Researcher: A tryptophan, large and flat, sits on a helix at this site on a polyketide cyclase from Actinomycetes. What does an 80-residue minibinder need there and nearby?

Target: MYPCERVDLTFIRDAKFRFSNSVDLAITPEQLFEVLSDADSWPQWAKVITGVTWTSPKPYGIGTTRTVNMLGGLVGDEEFLAWEPYTYLAFRFNTCSNKVVAAFAEEYRVEETPGGCRLTWTVAQKANGPARFGLIVGGPLMNLSFRWFLANLRRYTDKRFH

Starting binder: DKIDEKDYKDLAKQFAAFVEFVLADLADSDDDDDKEFLEEFIEAFIEALEELAKSEDEFSKPLFAELAKVLKLFLKRARQ

Predicted starting complex, target first:
Amino acid sequence: MYPCERVDLTFIRDAKFRFSNSVDLAITPEQLFEVLSDADSWPQWAKVITGVTWTSPKPYGIGTTRTVNMLGGLVGDEEFLAWEPYTYLAFRFNTCSNKVVAAFAEEYRVEETPGGCRLTWTVAQKANGPARFGLIVGGPLMNLSFRWFLANLRRYTDKRFH
Amino acid sequence: DKIDEKDYKDLAKQFAAFVEFVLADLADSDDDDDKEFLEEFIEAFIEALEELAKSEDEFSKPLFAELAKVLKLFLKRARQ
């Protein structure tokens, strides 16, 4: 495990390599936060994830930590930068199993809608060294994958709560 | 400065494993939206390979090699 840059929320806003996508869900903001707090839900929709382990006790909030295991053996240790029930949460990598990952952060913005809620999910990243060129070219694949994960989240939450 | 060729190769393998998983799951889906999504994903995948083939940097080379393997396997399965 190697240290990442300890970015703040401004990184998510300003990163060159960021992906922002939305989905309308037929669940309440409270139900969405229940899903996002549930370690077992993540592999069901964010299908790159193979496991989540919370490394802080409840209640969750700013400074809460977790370990995320991903396909191909990539591991990230995350720390929450914001936890605002039931409208917003964000986290960064503190460490990563691959040195090429300089920074990685995500935010989840939740708005009520007549049918339930809208999630806007933003993923921001930075690579060390010349890997920037590969990220530019690989970006469309990553963005489509994140859009697909949000479609899986909709299907998952429909099944879980209806 | 401690990043070496192995670090780039490892990340390329991890990204390729991710792409391979997404392709396989989309190809197995009966959902009409996923079928349309698969078409978009394949187009982006081919475009990514074309751009990576033009690049000489330490990540683009191993990423191209791993993604090309994924595409070959996907096309072989599609012909069966």

Modeller: The structures and outcomes here come from computation, not experiment. That tryptophan, target W148, lies near greasy L141 and L144 and positive R147 and R155. Swaps are always in the binder, and the residues they touch are the target's.

Researcher: Take F37E+D57Q. F37, in the second helix, lies against R147 and W148, and loop residue D57 meets F133.

Modeller: Predicted affinity decreases sharply, and no reliable pose emerges. Glutamate probably covers the tryptophan poorly, though either swap could be responsible.

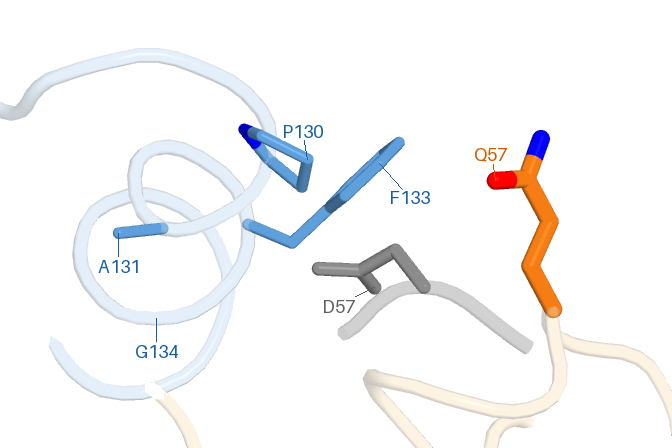
D57Q near target P130, F133 and G134, with the old side chain gray, the new one orange and the target blue. In every panel, a dashed line is a polar contact in that particular model; some don't hold up in repeat predictions, and the text doesn't count them.

Researcher: What about L26R+D34Q+F41N+F59Q? L26 touches W148, D34 pairs with R155, F41 covers L141, and F59 meets A131 and G134.

Modeller: It ranks far lower, without a dependable pose. Making three greasy side chains polar plausibly removes too much buried surface.

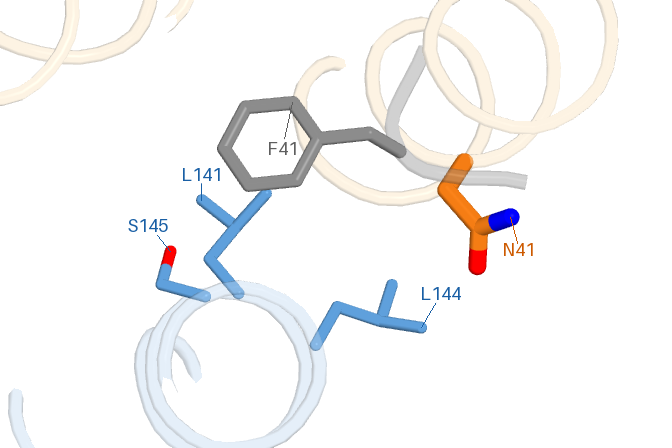
F41N, overlaid on the earlier pose, beside target L141, L144 and S145.

Researcher: D34S+F45P changes that R155 partner and a second-helix ring on L141.

Modeller: Predicted affinity decreases greatly. The binder shifts, S34 touches W148 instead, and P45 has no stable contact. Proline may disrupt the helix.

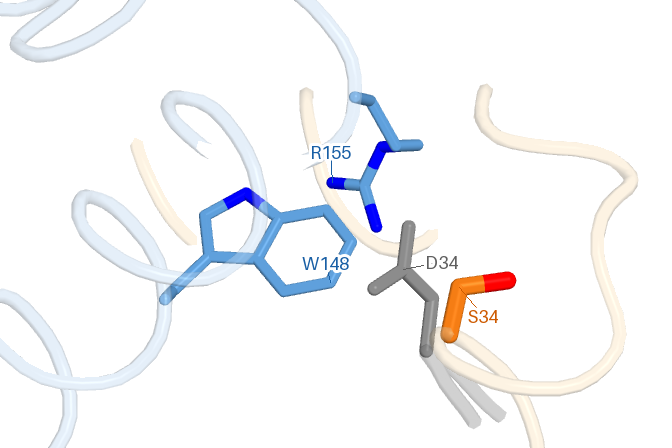
D34S with target W148 and R155.

Researcher: In the first helix, F15 rests on L141 and M142, and L26 on W148. How does F15E+L26Y fare?

Modeller: It ranks much lower and cannot be placed reliably. Burying a charge against leucine and methionine is a likely cost.

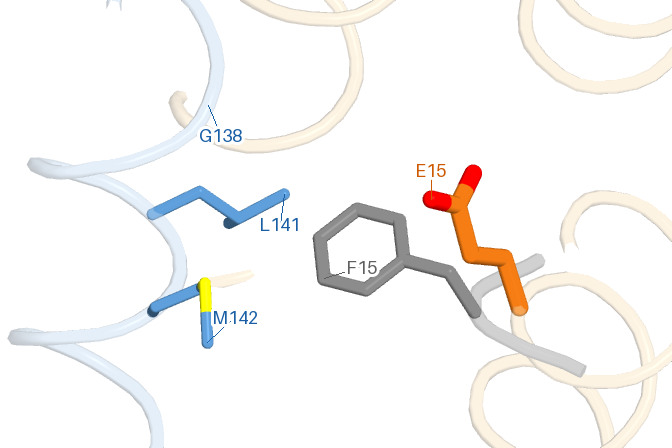
F15E facing target G138, L141 and M142.

Researcher: D31W+F41K replaces a loop aspartate paired with R155 and the ring over L141.

Modeller: Predicted affinity decreases steeply, leaving the pose uncertain. A salt bridge is given up, and lysine probably suits the greasy patch badly.

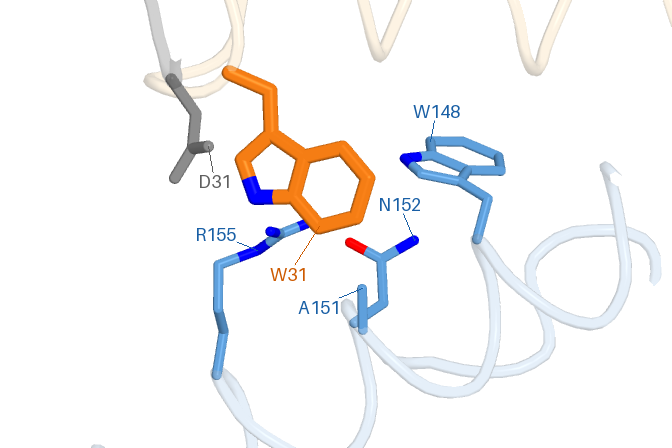
D31W, superposed on the earlier pose, near target W148, N152 and R155.

Researcher: And I3M+Y8W? Near the binder's start, I3 touches K99, V100 and N128, while Y8 touches V100, P130 and A131.

Modeller: This candidate ranks far lower, with no trustworthy pose. Perhaps those target loops cannot accommodate the longer or bulkier shapes.

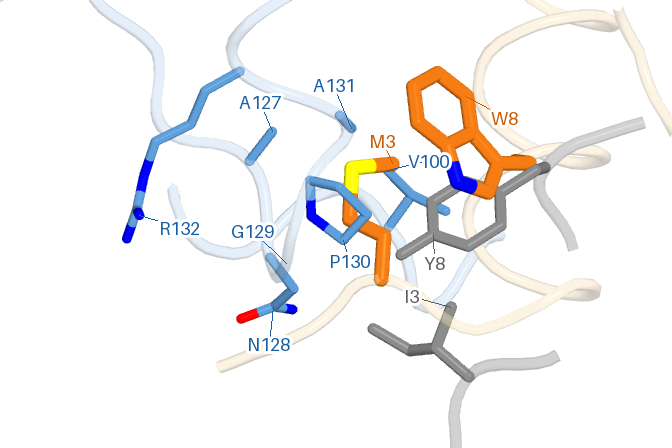
I3M+Y8W, overlaid on the earlier pose, by target V100, N128 and P130.

Researcher: Y8E+Q14R+F37Y+F45Y changes Y8 again, the rings on W148 and L141, and Q14, which touches L74 and hydrogen-bonds to G72's backbone.

Modeller: There is a large decrease in predicted affinity. R14 keeps the bond and Y45 adds P140, but E8 holds only P130 and Y37 merely grazes R147. Thinner packing at both ends may explain it.

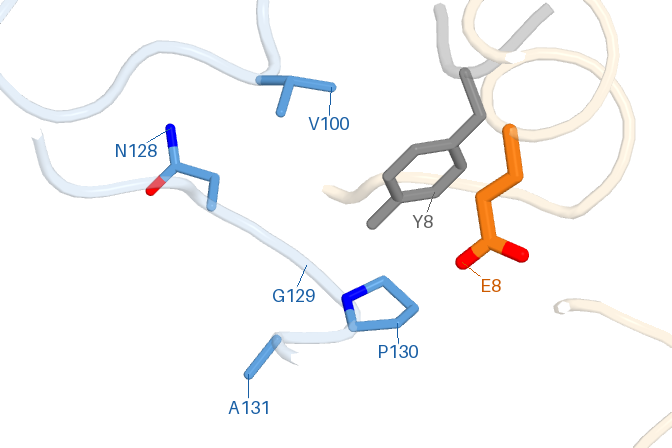
Y8E beside target V100, P130 and A131.

Researcher: Consider V19L+D31L+F37I+L63M. V19 and L63 just brush L141 and G134, D31 pairs with R155, and F37 covers R147 and W148.

Modeller: It ranks far lower, and its placement is unclear. Isoleucine may not replace a flat ring, but four swaps obscure the cause.

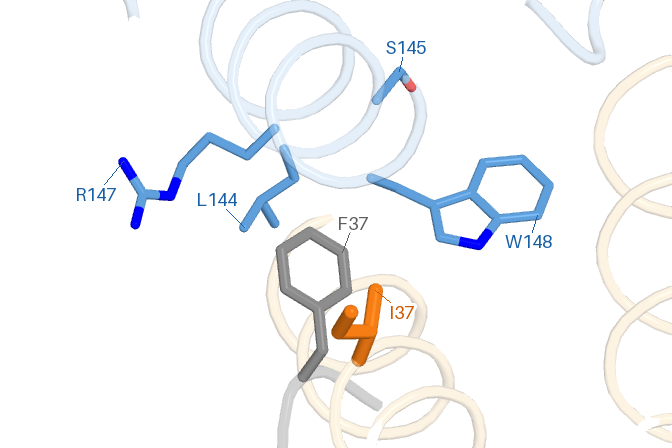
F37I near target L144, R147 and W148.

Researcher: What of L26W+A48W? L26 touches W148, and second-helix A48 grazes V137 and L141.

Modeller: Predicted affinity decreases heavily. Binder W48 reaches L141, but W26 finds no lasting partner, and binder L52 and D57 lose V137 and F133. The bulk may push neighbours away.

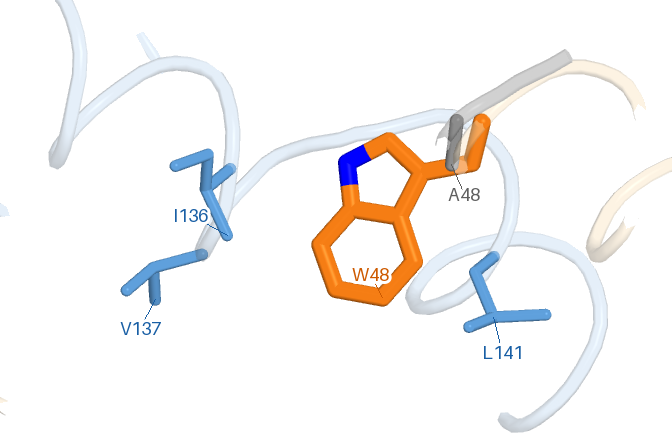
A48W with target I136, V137 and L141.

Researcher: In D7S+D25P+L26F+A44H, D7 has a backbone hydrogen bond with N98 and touches K99, D25 pairs with K47, D25 and L26 touch W148, and A44 meets L141.

Modeller: That ranks much lower, with no convincing pose. Proline removes a charge partner and may bend the first helix.

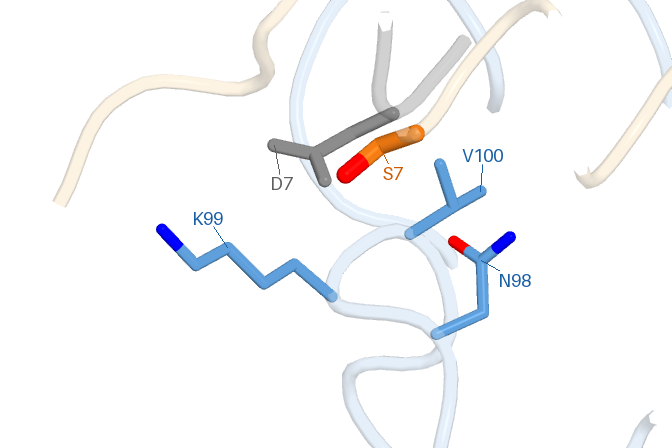
D7S beside target N98, K99 and V100.

Researcher: I3V+F41Y shortens the residue on K99, V100 and N128 and adds a hydroxyl to the ring on L141.

Modeller: Predicted affinity increases, and this becomes the parent sequence. V3 keeps the same partners. Y41 covers L141, L144 and S145 and hydrogen-bonds to S145, although binder D31 loses R155. Tyrosine plausibly suits a greasy patch with a polar edge, but the swaps are not separated.

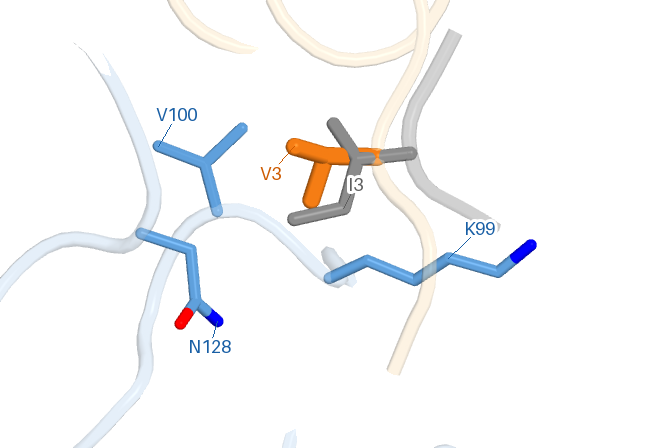
I3V against target K99, V100 and N128.

Researcher: Then Y41L+F45Y? Both old rings touch L141, and Y41 also meets L144 and bonds to S145.

Modeller: It ranks far below the parent sequence, without a credible pose. Leucine cannot make that hydrogen bond, and the hydroxyl at 45 may also be unwelcome.

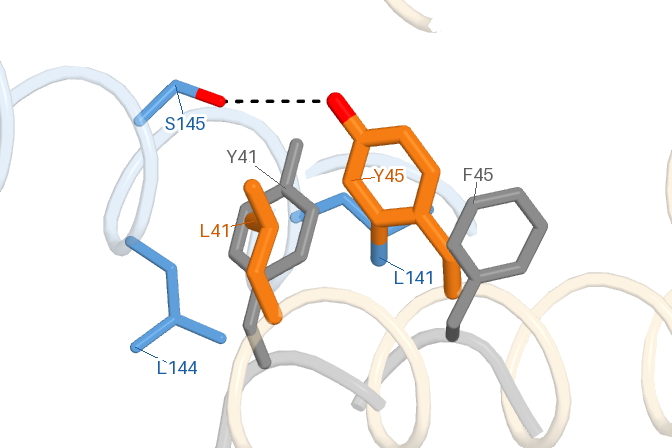
Y41L+F45Y around target L141, L144 and S145.

Researcher: Take Y8K+L11V+E40L+F59S. Y8 now bonds to the N128 and G129 backbone, and it and L11 touch V100 and F133. E40 pairs with R147, and third-helix F59 touches P130.

Modeller: Predicted affinity decreases drastically. K8 and S59 only skim P130, V11 retains just V100, and L40 keeps L144 without the salt bridge. Lost cover over the target's loops probably contributes.

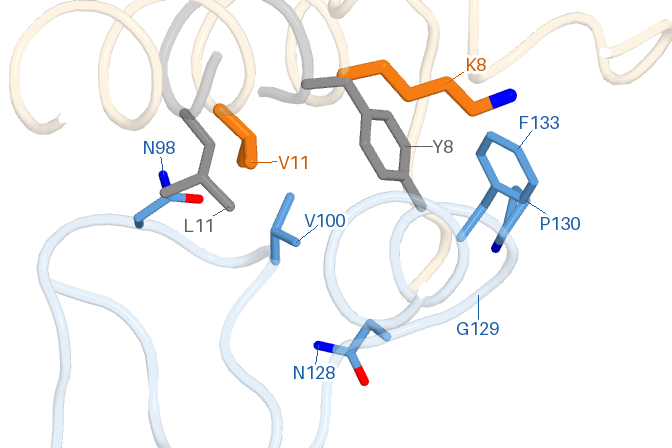
Y8K+L11V near target V100, P130 and F133.

Researcher: How about D25M+S29F? D25 pairs with K47 and hydrogen-bonds to W148 and N152, while loop residue S29 brushes W148.

Modeller: The candidate ranks far lower, its pose unresolved. Methionine cannot reproduce that polar network, which may matter more than added greasy surface.

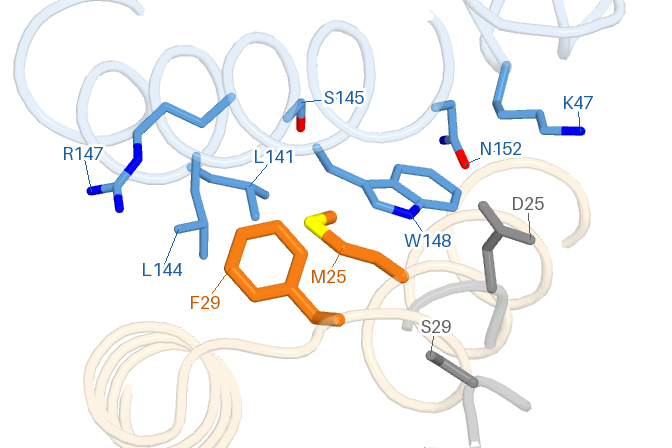
D25M+S29F near target K47, W148 and N152.

Researcher: Q14M+F45L alters the glutamine that meets G72 and L74, and the ring on L141.

Modeller: Predicted affinity is essentially unchanged, so the parent sequence stays. M14 touches L74 without bonding to G72, and L45 still meets L141. Neither that bond nor that ring seems essential.

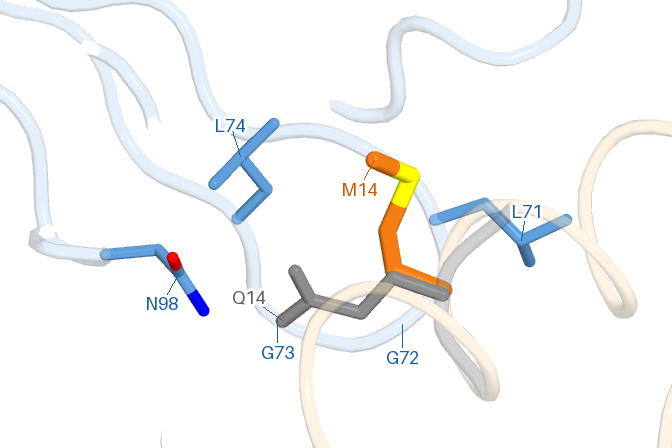
Q14M beside target G72 and L74.

Researcher: And F15Y+A17G+Y41F+S60D? F15 touches V137, L141 and M142, Y41 bonds to S145, and A17 and S60 graze L71 and R132.

Modeller: It ranks lower. Y15 keeps its partners and D60 forms a salt bridge with R132, but G17 loses contact and F41 holds only L141. The missing hydroxyl at 41 may matter, as may glycine loosening the helix.

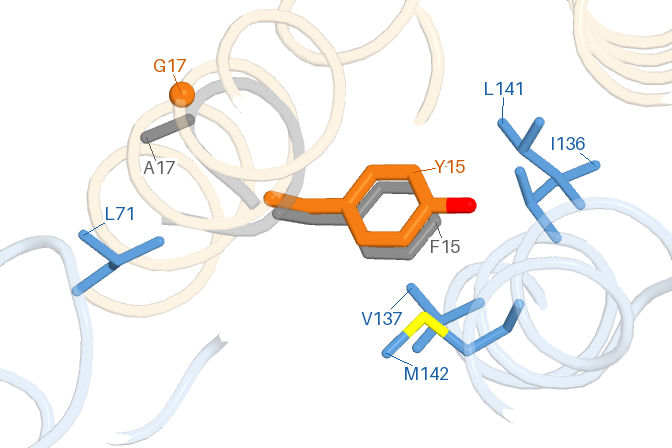
F15Y+A17G with target L71, V137, L141 and M142.

Researcher: F21W+V22Y+F45I+S60D changes F21, on K47 and L71, and V22, on S145, W148 and F149. F45 touches L141, and S60 skims R132.

Modeller: Predicted affinity decreases substantially. W21 adds W148, Y22 bonds to L144's backbone, I45 keeps L141 and D60 pairs with R132. Yet binder F18 loses M142, V19 loses L141, and D25 loses its bond to W148. Larger rings may crowd the first helix out of position.

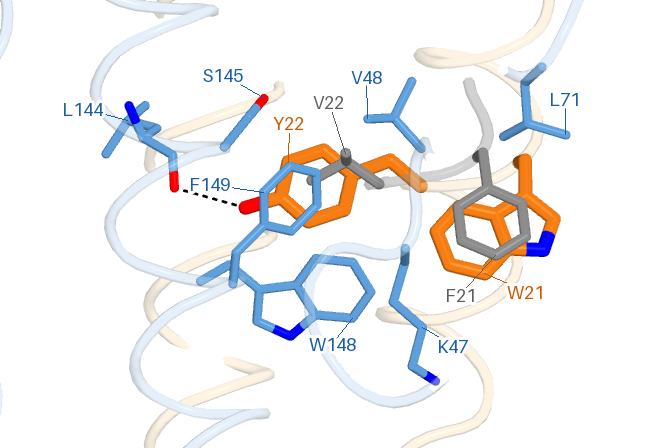
V22Y+F21W near target K47, L71, L144 and W148.

Researcher: What about D1Q+Q14A+F18Q+F45L? D1 has no regular partner, Q14 meets G72 and L74, F18 lies among V48, M142, S145 and F149, and F45 touches L141.

Modeller: This ranks higher and becomes the parent sequence. Q1 touches target P3, A14 still meets G72 and L74, and L45 keeps L141. Q18 sits against V48 and L71 and hydrogen-bonds to L71's backbone. That bond may compensate for the lost ring, though no swap can be credited alone.

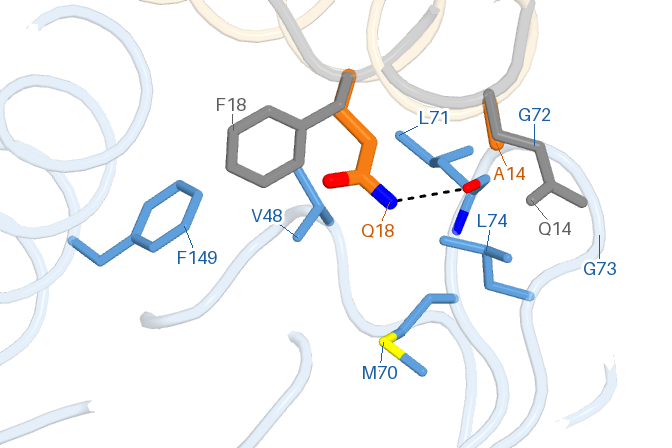
F18Q+Q14A beside target V48, L71, G72 and L74.

Researcher: Which design is best overall?

Modeller: That one, carrying D1Q+I3V+Q14A+F18Q+F41Y+F45L. It ranks far above the start, with a confidently predicted interface.

Final binder: QKVDEKDYKDLAKAFAAQVEFVLADLADSDDDDDKEFLEEYIEALIEALEELAKSEDEFSKPLFAELAKVLKLFLKRARQ

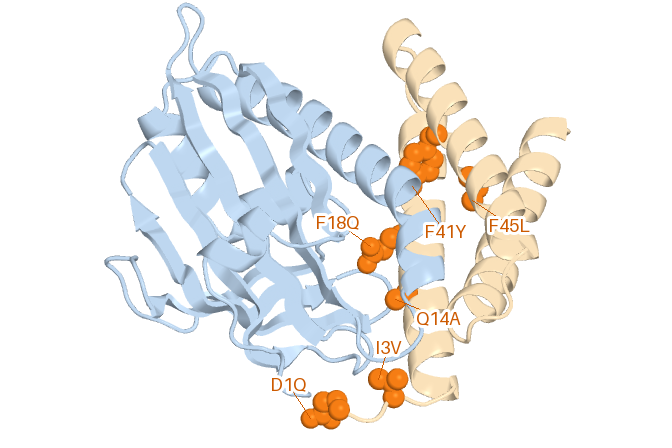
The final complex, with the target pale blue, the binder pale orange and the changed side chains as orange spheres.

Researcher: So what does this target want?

Modeller: The predictions favor a greasy centre with well-placed polar partners, though every swap comes in combination. Binder F15, V19, Y41 and L45 surround target L141, while V22, L26 and F37 cover W148. Tyrosine at 41 can also bond to S145, and glutamine at 18 to L71's backbone. Acidic side chains at 25, 34 and 40 meet K47, R155 and R147. Binder V3, Y8 and L11 cover the V100 loop, F59 lies by A131, and alanine suffices at 14.

The predictions disfavor candidates with helical prolines, charges replacing the rings at 8, 15, 37 or 41, or extra bulk at 21, 22, 26 or 48. An added contact is no guarantee of higher predicted affinity, especially when established ones are lost.